Engineer: What is the target, and where does the binder sit on it?

Analyst: It is a ThiS family protein from Ferrimicrobium. The binder, an antibody Fv, covers a face of strands and loops and encloses the C-terminal tail. All structures and effects here come from prediction and may not reflect real binding.

Engineer: The target sequence is: MLVRFFGTAKALAGADSIELAVEGGTLAQLIERLGEQCGPEMKALLPFCRFANGSEVLDLSSAVPRAGELVVLPPVSGG

The starting heavy and light chains, each numbered sequentially, are: VH: QVQLQQPGAELVQPGTSVRLSCKASGYDFDDDWVHWVKQRPGQGLEWIGEIITELGWTNYNEKFKTKATLTVDKSSSTAYMQLSSLTSEDSAVYYCTREDLDEPGRDYWGQGTLVTVSA VL: DIQMTQSPASLSASVGETVTITCRASGNEDALYAWYQQKQGKSPQLLVYNTNNLADGVPSRFSGSESGTQYSLKINSLQPEDFGSYYCQHVDQIKITFGSGTKLELK

Modelled complex:
Amino acid sequence: MLVRFFGTAKALAGADSIELAVEGGTLAQLIERLGEQCGPEMKALLPFCRFANGSEVLDLSSAVPRAGELVVLPPVSGG
Amino acid sequence: QVQLQQPGAELVQPGTSVRLSCKASGYDFDDDWVHWVKQRPGQGLEWIGEIITELGWTNYNEKFKTKATLTVDKSSSTAYMQLSSLTSEDSAVYYCTREDLDEPGRDYWGQGTLVTVSA
Amino acid sequence: DIQMTQSPASLSASVGETVTITCRASGNEDALYAWYQQKQGKSPQLLVYNTNNLADGVPSRFSGSESGTQYSLKINSLQPEDFGSYYCQHVDQIKITFGSGTKLELK
């Protein structure tokens, strides 16, 4: 699975994207793995990010697809 | 110089639809959030929804999910909001605002469009 | 829906005073706050994003903070240009909600 980062999440990841080996599980479990791999600033940011697969927003209980792309969008101010 | 241009006013009839425009200039119209905000006269601000320009992904306040439709036209650097089935409760100023995903401490607001729904 | 309480609804103060505006939301620990200023007849402008980060060009006399479920905007040493309306904004992963507003008037 490809994880693609935008904005400040991209800066914290140090890359535009990373490849993750995903064996199923939930978005919540993926977020924990991302935080452990990308460090404490990313770990602090991820709970506030939006996550999307294609054009669909995922919630924390959503199953993460084993293939395809997950998009990580940093928090917004709404205006 | 970043600018968001909105028409100043729209006078419309109940039961019709209107499409409000928000033309961006002075920056690349990609990797941005465009948000829409409603303000009735003498009232506070209401968030309607958002669209990310590169992905076309939209997210709406549930209150407005059947009222508003957000789109972008990248070739003209213009964001649009269509309001449907207009009533007097839709009379308000409608703002578009831009947030750069790479520069979260910067926002730019249009001057707002005053929509008046008259019987 | 998130219930938000912004207080006070209005506030009279003199130039040079320090004021605090507060915003409280029920039950959501995974949210960030923003603060906006709106002068009469003008568009809103961002002051604070992500709870405690100043927006570009905002004077350091403005600050955002949190304590428990309470989020605050503090304005040290009010200047004449600071009078107007202030809105908090609750931002979570799914939606954005504005507070009811605080009108800051010259005493």

How does heavy Asp107Val affect binding?

Analyst: Predicted binding improves, so it joins the parent, the best design so far. In CDR-H3, Asp107 lies against target Gly79, whereas valine meets Gly78, and heavy Gly105 gains a backbone hydrogen bond to target Ser77. Removing an acid near the tail's terminal carboxylate may relieve repulsion.

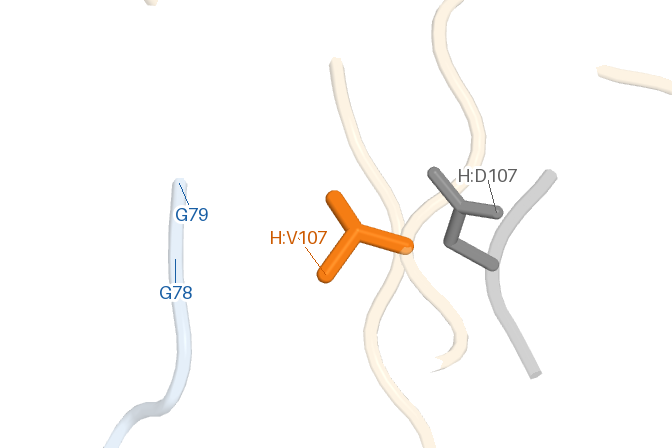
Heavy Asp107Val beside target Gly78 and Gly79, with the old side chain gray, the new one orange and target residues blue. Here and below, any dashes link polar atoms that lie close in one sampled model; the text goes by what most predictions agree on, which may be fewer bonds.

Engineer: Does heavy Leu101Thr raise affinity?

Analyst: No, predicted affinity is about steady, and leucine stays. Either CDR-H3 residue touches target Pro74 and forms a backbone hydrogen bond with target Thr8, which may explain the tolerance.

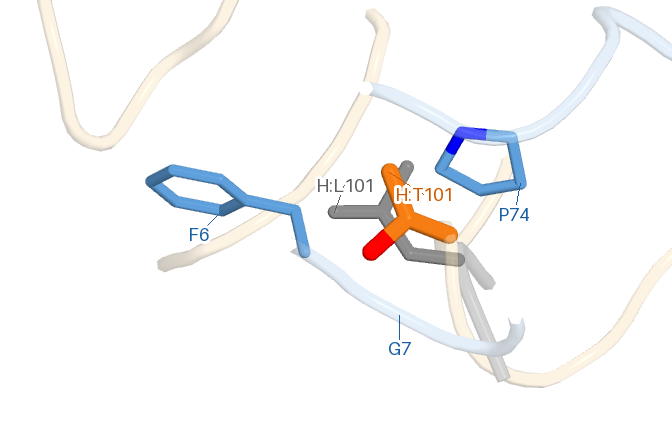
Heavy Leu101Thr with target Phe6, Gly7 and Pro74.

Engineer: Is heavy Gly105Thr better, worse or the same as the parent?

Analyst: Worse, in the model. Glycine's backbone bonds to target Ser77, but threonine only grazes it. Heavy Pro104 picks up a bond to that serine, apparently without compensating. This part of CDR-H3 may need glycine's flexibility.

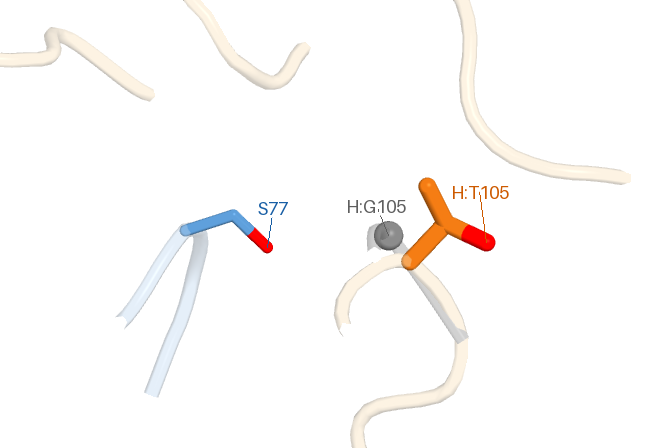
Heavy Gly105Thr next to target Ser77.

Engineer: What is the outcome of heavy Glu50Trp?

Analyst: Predicted binding is severely impaired. Glu50, in CDR-H2, forms a salt bridge with target Arg50. Tryptophan is bulky and cannot supply that charge, though the model cannot place it reliably, so its contacts are unknown.

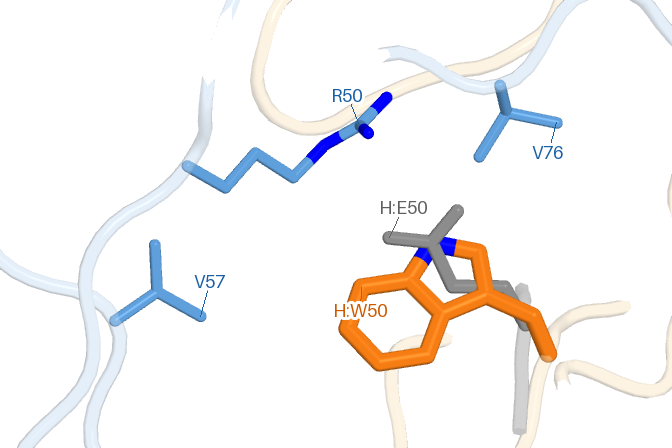
Heavy Glu50Trp with target Arg50, Val57 and Val76.

Engineer: Does affinity improve with heavy Asp102Asn?

Analyst: Yes, predicted affinity rises, and the mutation is kept. Both side chains rest against target Gly7, and light Gln89 loses contact with target Gly78, so contacts don't explain the gain. A neutral amide may be easier to shield from water here.

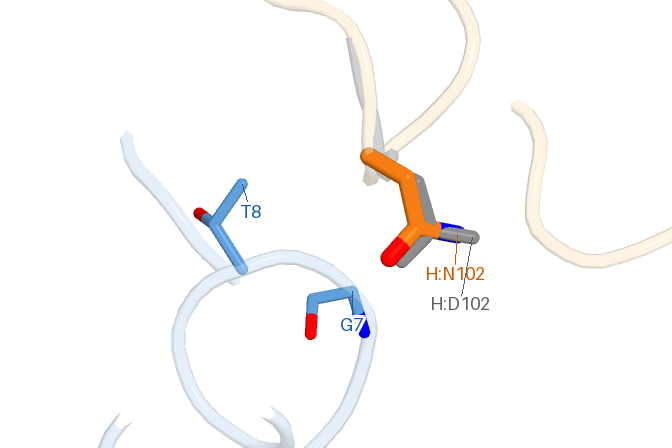
Heavy Asp102Asn near target Gly7 and Thr8.

Engineer: How does heavy Ile52Trp compare with the parent?

Analyst: It is predicted to be far worse. This CDR-H2 isoleucine contacts target Leu73, and tryptophan reaches Phe6 as well. However, heavy Leu55 loses target Phe6, heavy Trp57 loses Val57 and heavy His35 loses Gly79. The large ring probably displaces its neighbours.

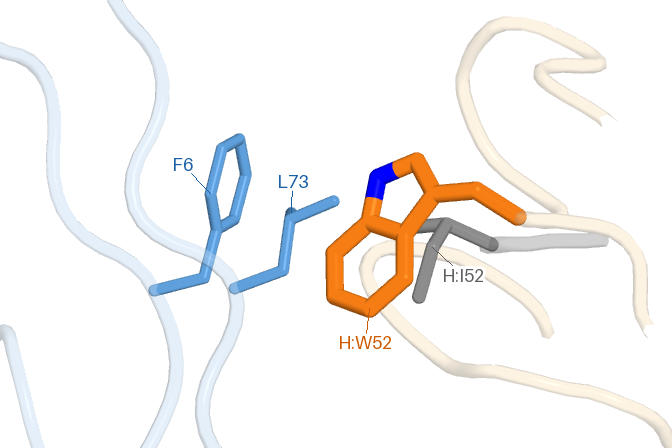
Heavy Ile52Trp with target Phe6 and Leu73.

Engineer: What does light Ile94Gln do to binding?

Analyst: It weakens predicted binding. In CDR-L3, isoleucine lies against target Val57 and Asp59. Glutamine keeps Asp59 and bonds to the Leu58 backbone, but gives up Val57, as does heavy Trp57. The new hydrogen bond seems a poor trade for that hydrophobic packing.

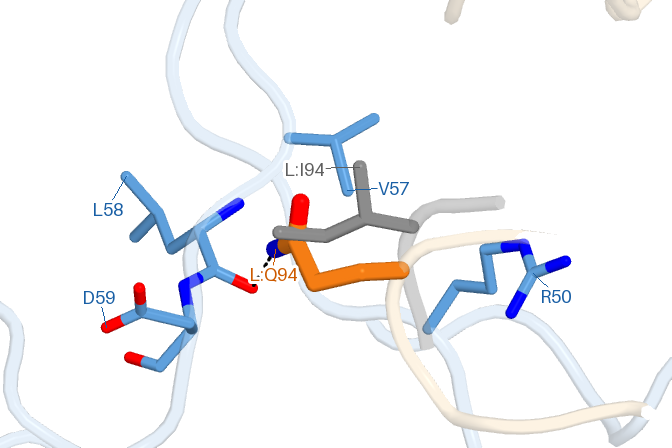
Light Ile94Gln with target Arg50, Val57, Leu58 and Asp59.

Engineer: Does heavy Ile52Phe increase affinity?

Analyst: No, expected affinity drops, though less than with tryptophan. Phenylalanine also adds target Phe6 to the Leu73 contact, and again heavy Trp57 leaves target Val57 and heavy His35 leaves Gly79. Both rings appear to disturb the surrounding fit.

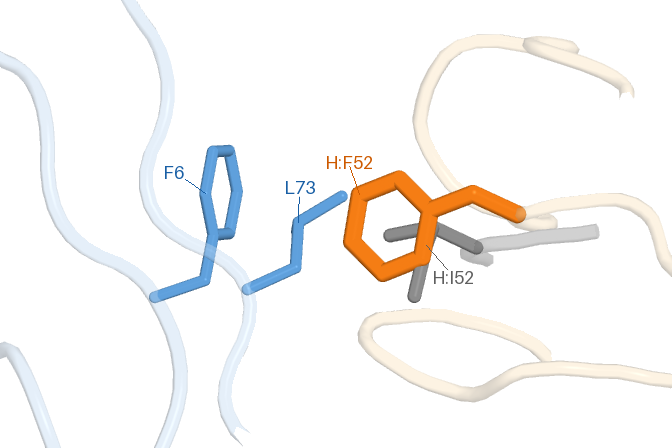
Heavy Ile52Phe with target Phe6 and Leu73.

Engineer: Is light Asp30Pro/Ile96Thr better, worse or the same?

Analyst: Better by prediction, and both enter the parent. In CDR-L1, Asp30 only skims target Pro47, Phe48 and Leu60, whereas proline settles against all three, a plausible match for a nonpolar patch. In CDR-L3, Ile96 brushes target Arg50 and Val76, while threonine sits firmly on Val76. Neither mutation can be credited alone.

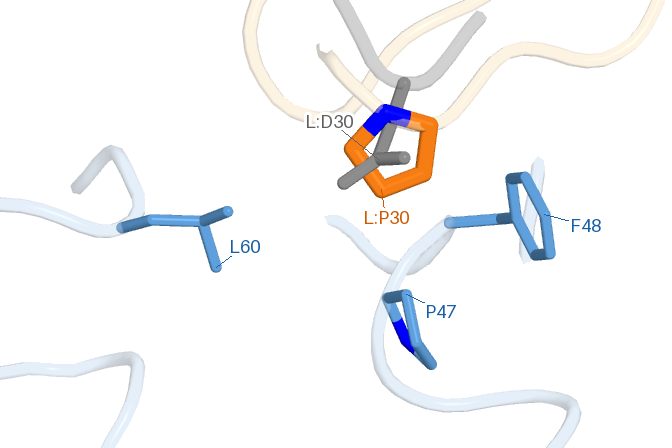
Light Asp30Pro with target Pro47, Phe48 and Leu60.

Engineer: How does binding respond to heavy Glu99Ala?

Analyst: It is predicted to weaken sharply. This CDR-H3 glutamate hydrogen-bonds to both the backbone and side chain of target Ser77. Alanine can do neither and touches Val76 instead, so the tail probably loses an anchor.

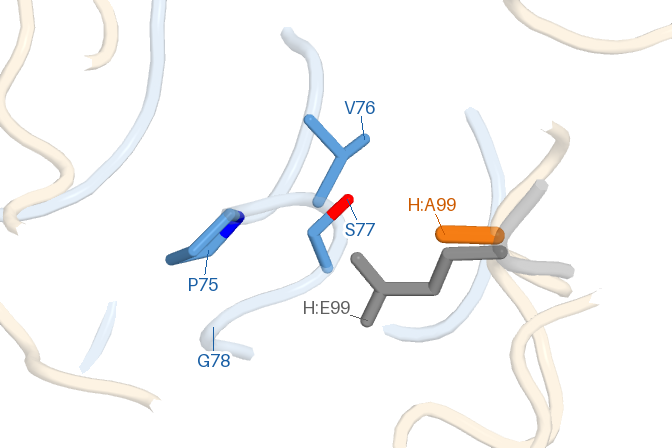
Heavy Glu99Ala with target Pro75, Val76, Ser77 and Gly78.

Engineer: Is affinity higher with heavy Glu50Gln/Leu101Phe?

Analyst: No, modelled affinity falls. Glutamine reduces the salt bridge with target Arg50 to a hydrogen bond. Phenylalanine keeps target Pro74 and adds Phe6 and Leu73, but loses the backbone bond to Thr8. Either loss could be responsible.

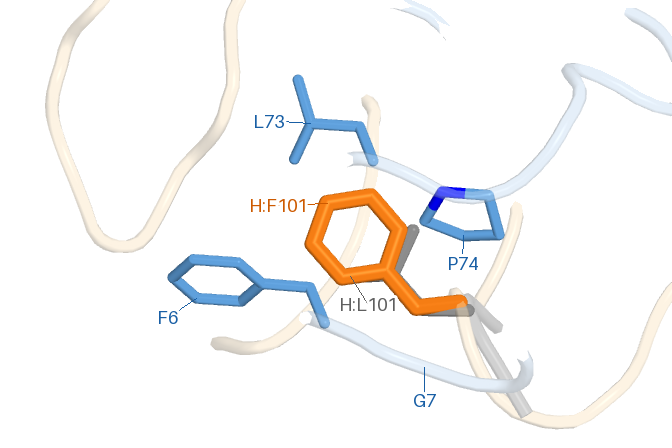
Heavy Leu101Phe with target Phe6, Gly7, Leu73 and Pro74.

Engineer: Where does heavy Ile52Leu/Val107Met stand against the parent?

Analyst: Far worse, the model predicts. Leucine adds target Phe6 to Leu73, and methionine touches Gly78 as valine does. Meanwhile heavy Gly105 loses its bond to target Ser77, and heavy Trp33 loses Arg50. Altered branching or extra length may shift the fit, but the effects cannot be separated.

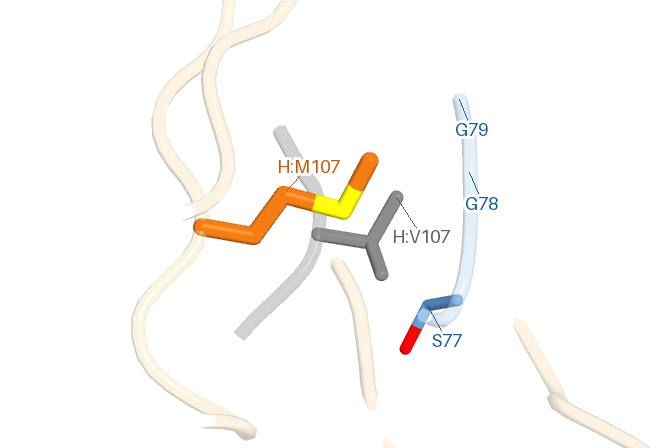
Heavy Val107Met with target Ser77, Gly78 and Gly79.

Engineer: What is the effect of heavy Val107Asp/light Thr96Val?

Analyst: Predicted binding is greatly impaired. The restored aspartate gives up target Gly78 and hardly reaches Gly79, while light Val96, lacking threonine's hydroxyl, moves from target Val76 to Gly78. The result fits the earlier preference for valine at heavy 107, although the light mutation may contribute.

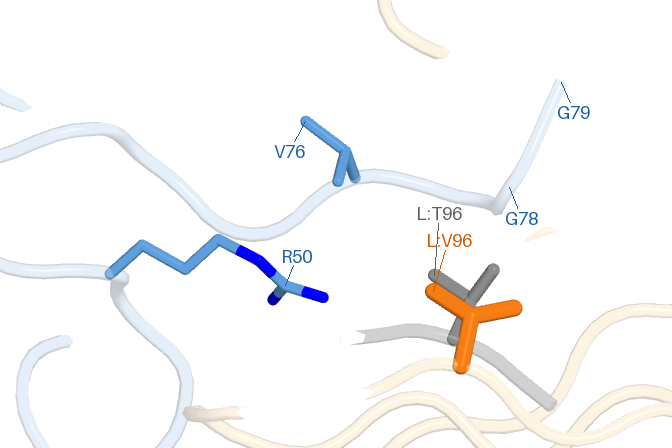
Light Thr96Val with target Arg50, Val76, Gly78 and Gly79.

Engineer: Does heavy Asn102Ile/light Leu32Ser improve affinity?

Analyst: No, computed affinity drops steeply. Asparagine rests on target Gly7, whereas isoleucine only grazes Gly7 and Thr8. In CDR-L1, serine trades leucine's contact with target Phe48 for a bond to the Gly78 backbone. Heavy His35 and Thr97 also lose target Gly79. Uncovering Phe48 may be costly, but either mutation could account for the drop.

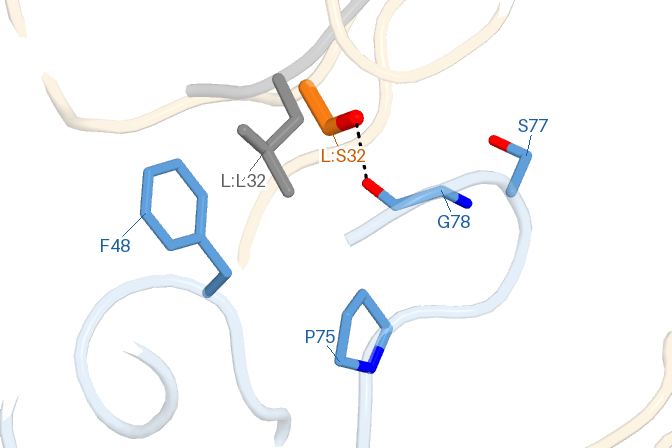
Light Leu32Ser with target Phe48, Pro75, Ser77 and Gly78.

Engineer: Is heavy Leu55Ile/light Gln93Leu better, worse or the same?

Analyst: Better in the prediction, and both are kept. In CDR-H2, isoleucine retains leucine's contact with target Phe6. In CDR-L3, leucine gives up glutamine's contact and backbone bond with target Pro47 but stays on Phe48 and Leu60, whose nonpolar side chains may suit it better. Heavy Trp33 also gains a bond to the target Pro74 backbone. The credit belongs to the pair.

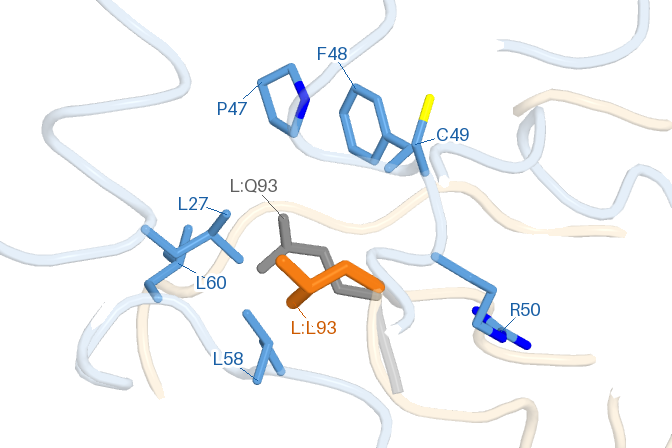
Light Gln93Leu with target Leu27, Pro47, Phe48, Cys49, Arg50, Leu58 and Leu60.

Engineer: Which design is best overall?

Analyst: That last one, carrying heavy Leu55Ile/Asp102Asn/Asp107Val and light Asp30Pro/Gln93Leu/Ile96Thr. It is predicted to bind far better than the start, with a confidently modelled interface.

Its sequences are: VH: QVQLQQPGAELVQPGTSVRLSCKASGYDFDDDWVHWVKQRPGQGLEWIGEIITEIGWTNYNEKFKTKATLTVDKSSSTAYMQLSSLTSEDSAVYYCTREDLNEPGRVYWGQGTLVTVSA VL: DIQMTQSPASLSASVGETVTITCRASGNEPALYAWYQQKQGKSPQLLVYNTNNLADGVPSRFSGSESGTQYSLKINSLQPEDFGSYYCQHVDLIKTTFGSGTKLELK

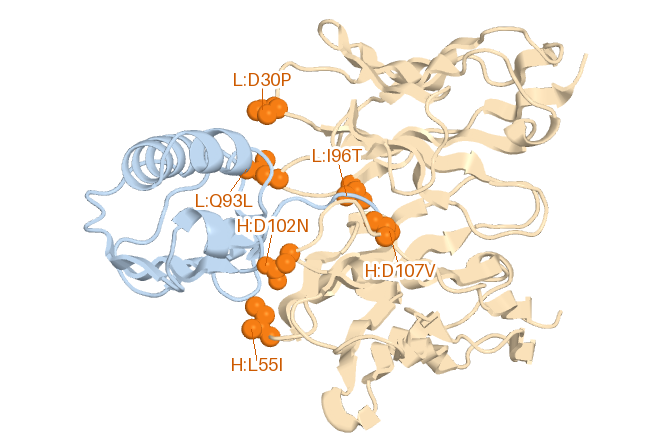
The whole final complex, target pale blue and binder pale orange, with side chains that differ from the start as orange spheres.

Engineer: What does this target want from a binder?

Analyst: The predictions favor polar anchors surrounded by well-fitted nonpolar packing. Target Arg50 wants an acid at heavy 50, and target Ser77 wants hydrogen bonds from heavy Glu99 and the Gly105 backbone. Valine suits heavy 107 beside the tail, and asparagine suits heavy 102 beside target Gly7.

On the strands, heavy Trp33, Ile52 and Trp57 cover target Leu73, heavy Ile55 and Leu101 cover Phe6, and light Ile94 covers Val57. Threonine is tolerated at heavy 101. Light Pro30, Leu32 and Leu93 gather around target Phe48, and light Thr96 meets Val76, though the evidence for these and heavy Ile55 comes from paired mutations.

The predictions argue against aspartate at heavy 102 or 107, aromatic rings at heavy 50 or 52, threonine at heavy 105, alanine at heavy 99 and glutamine at light 94. An added contact seems to offer little when it unseats those already in place.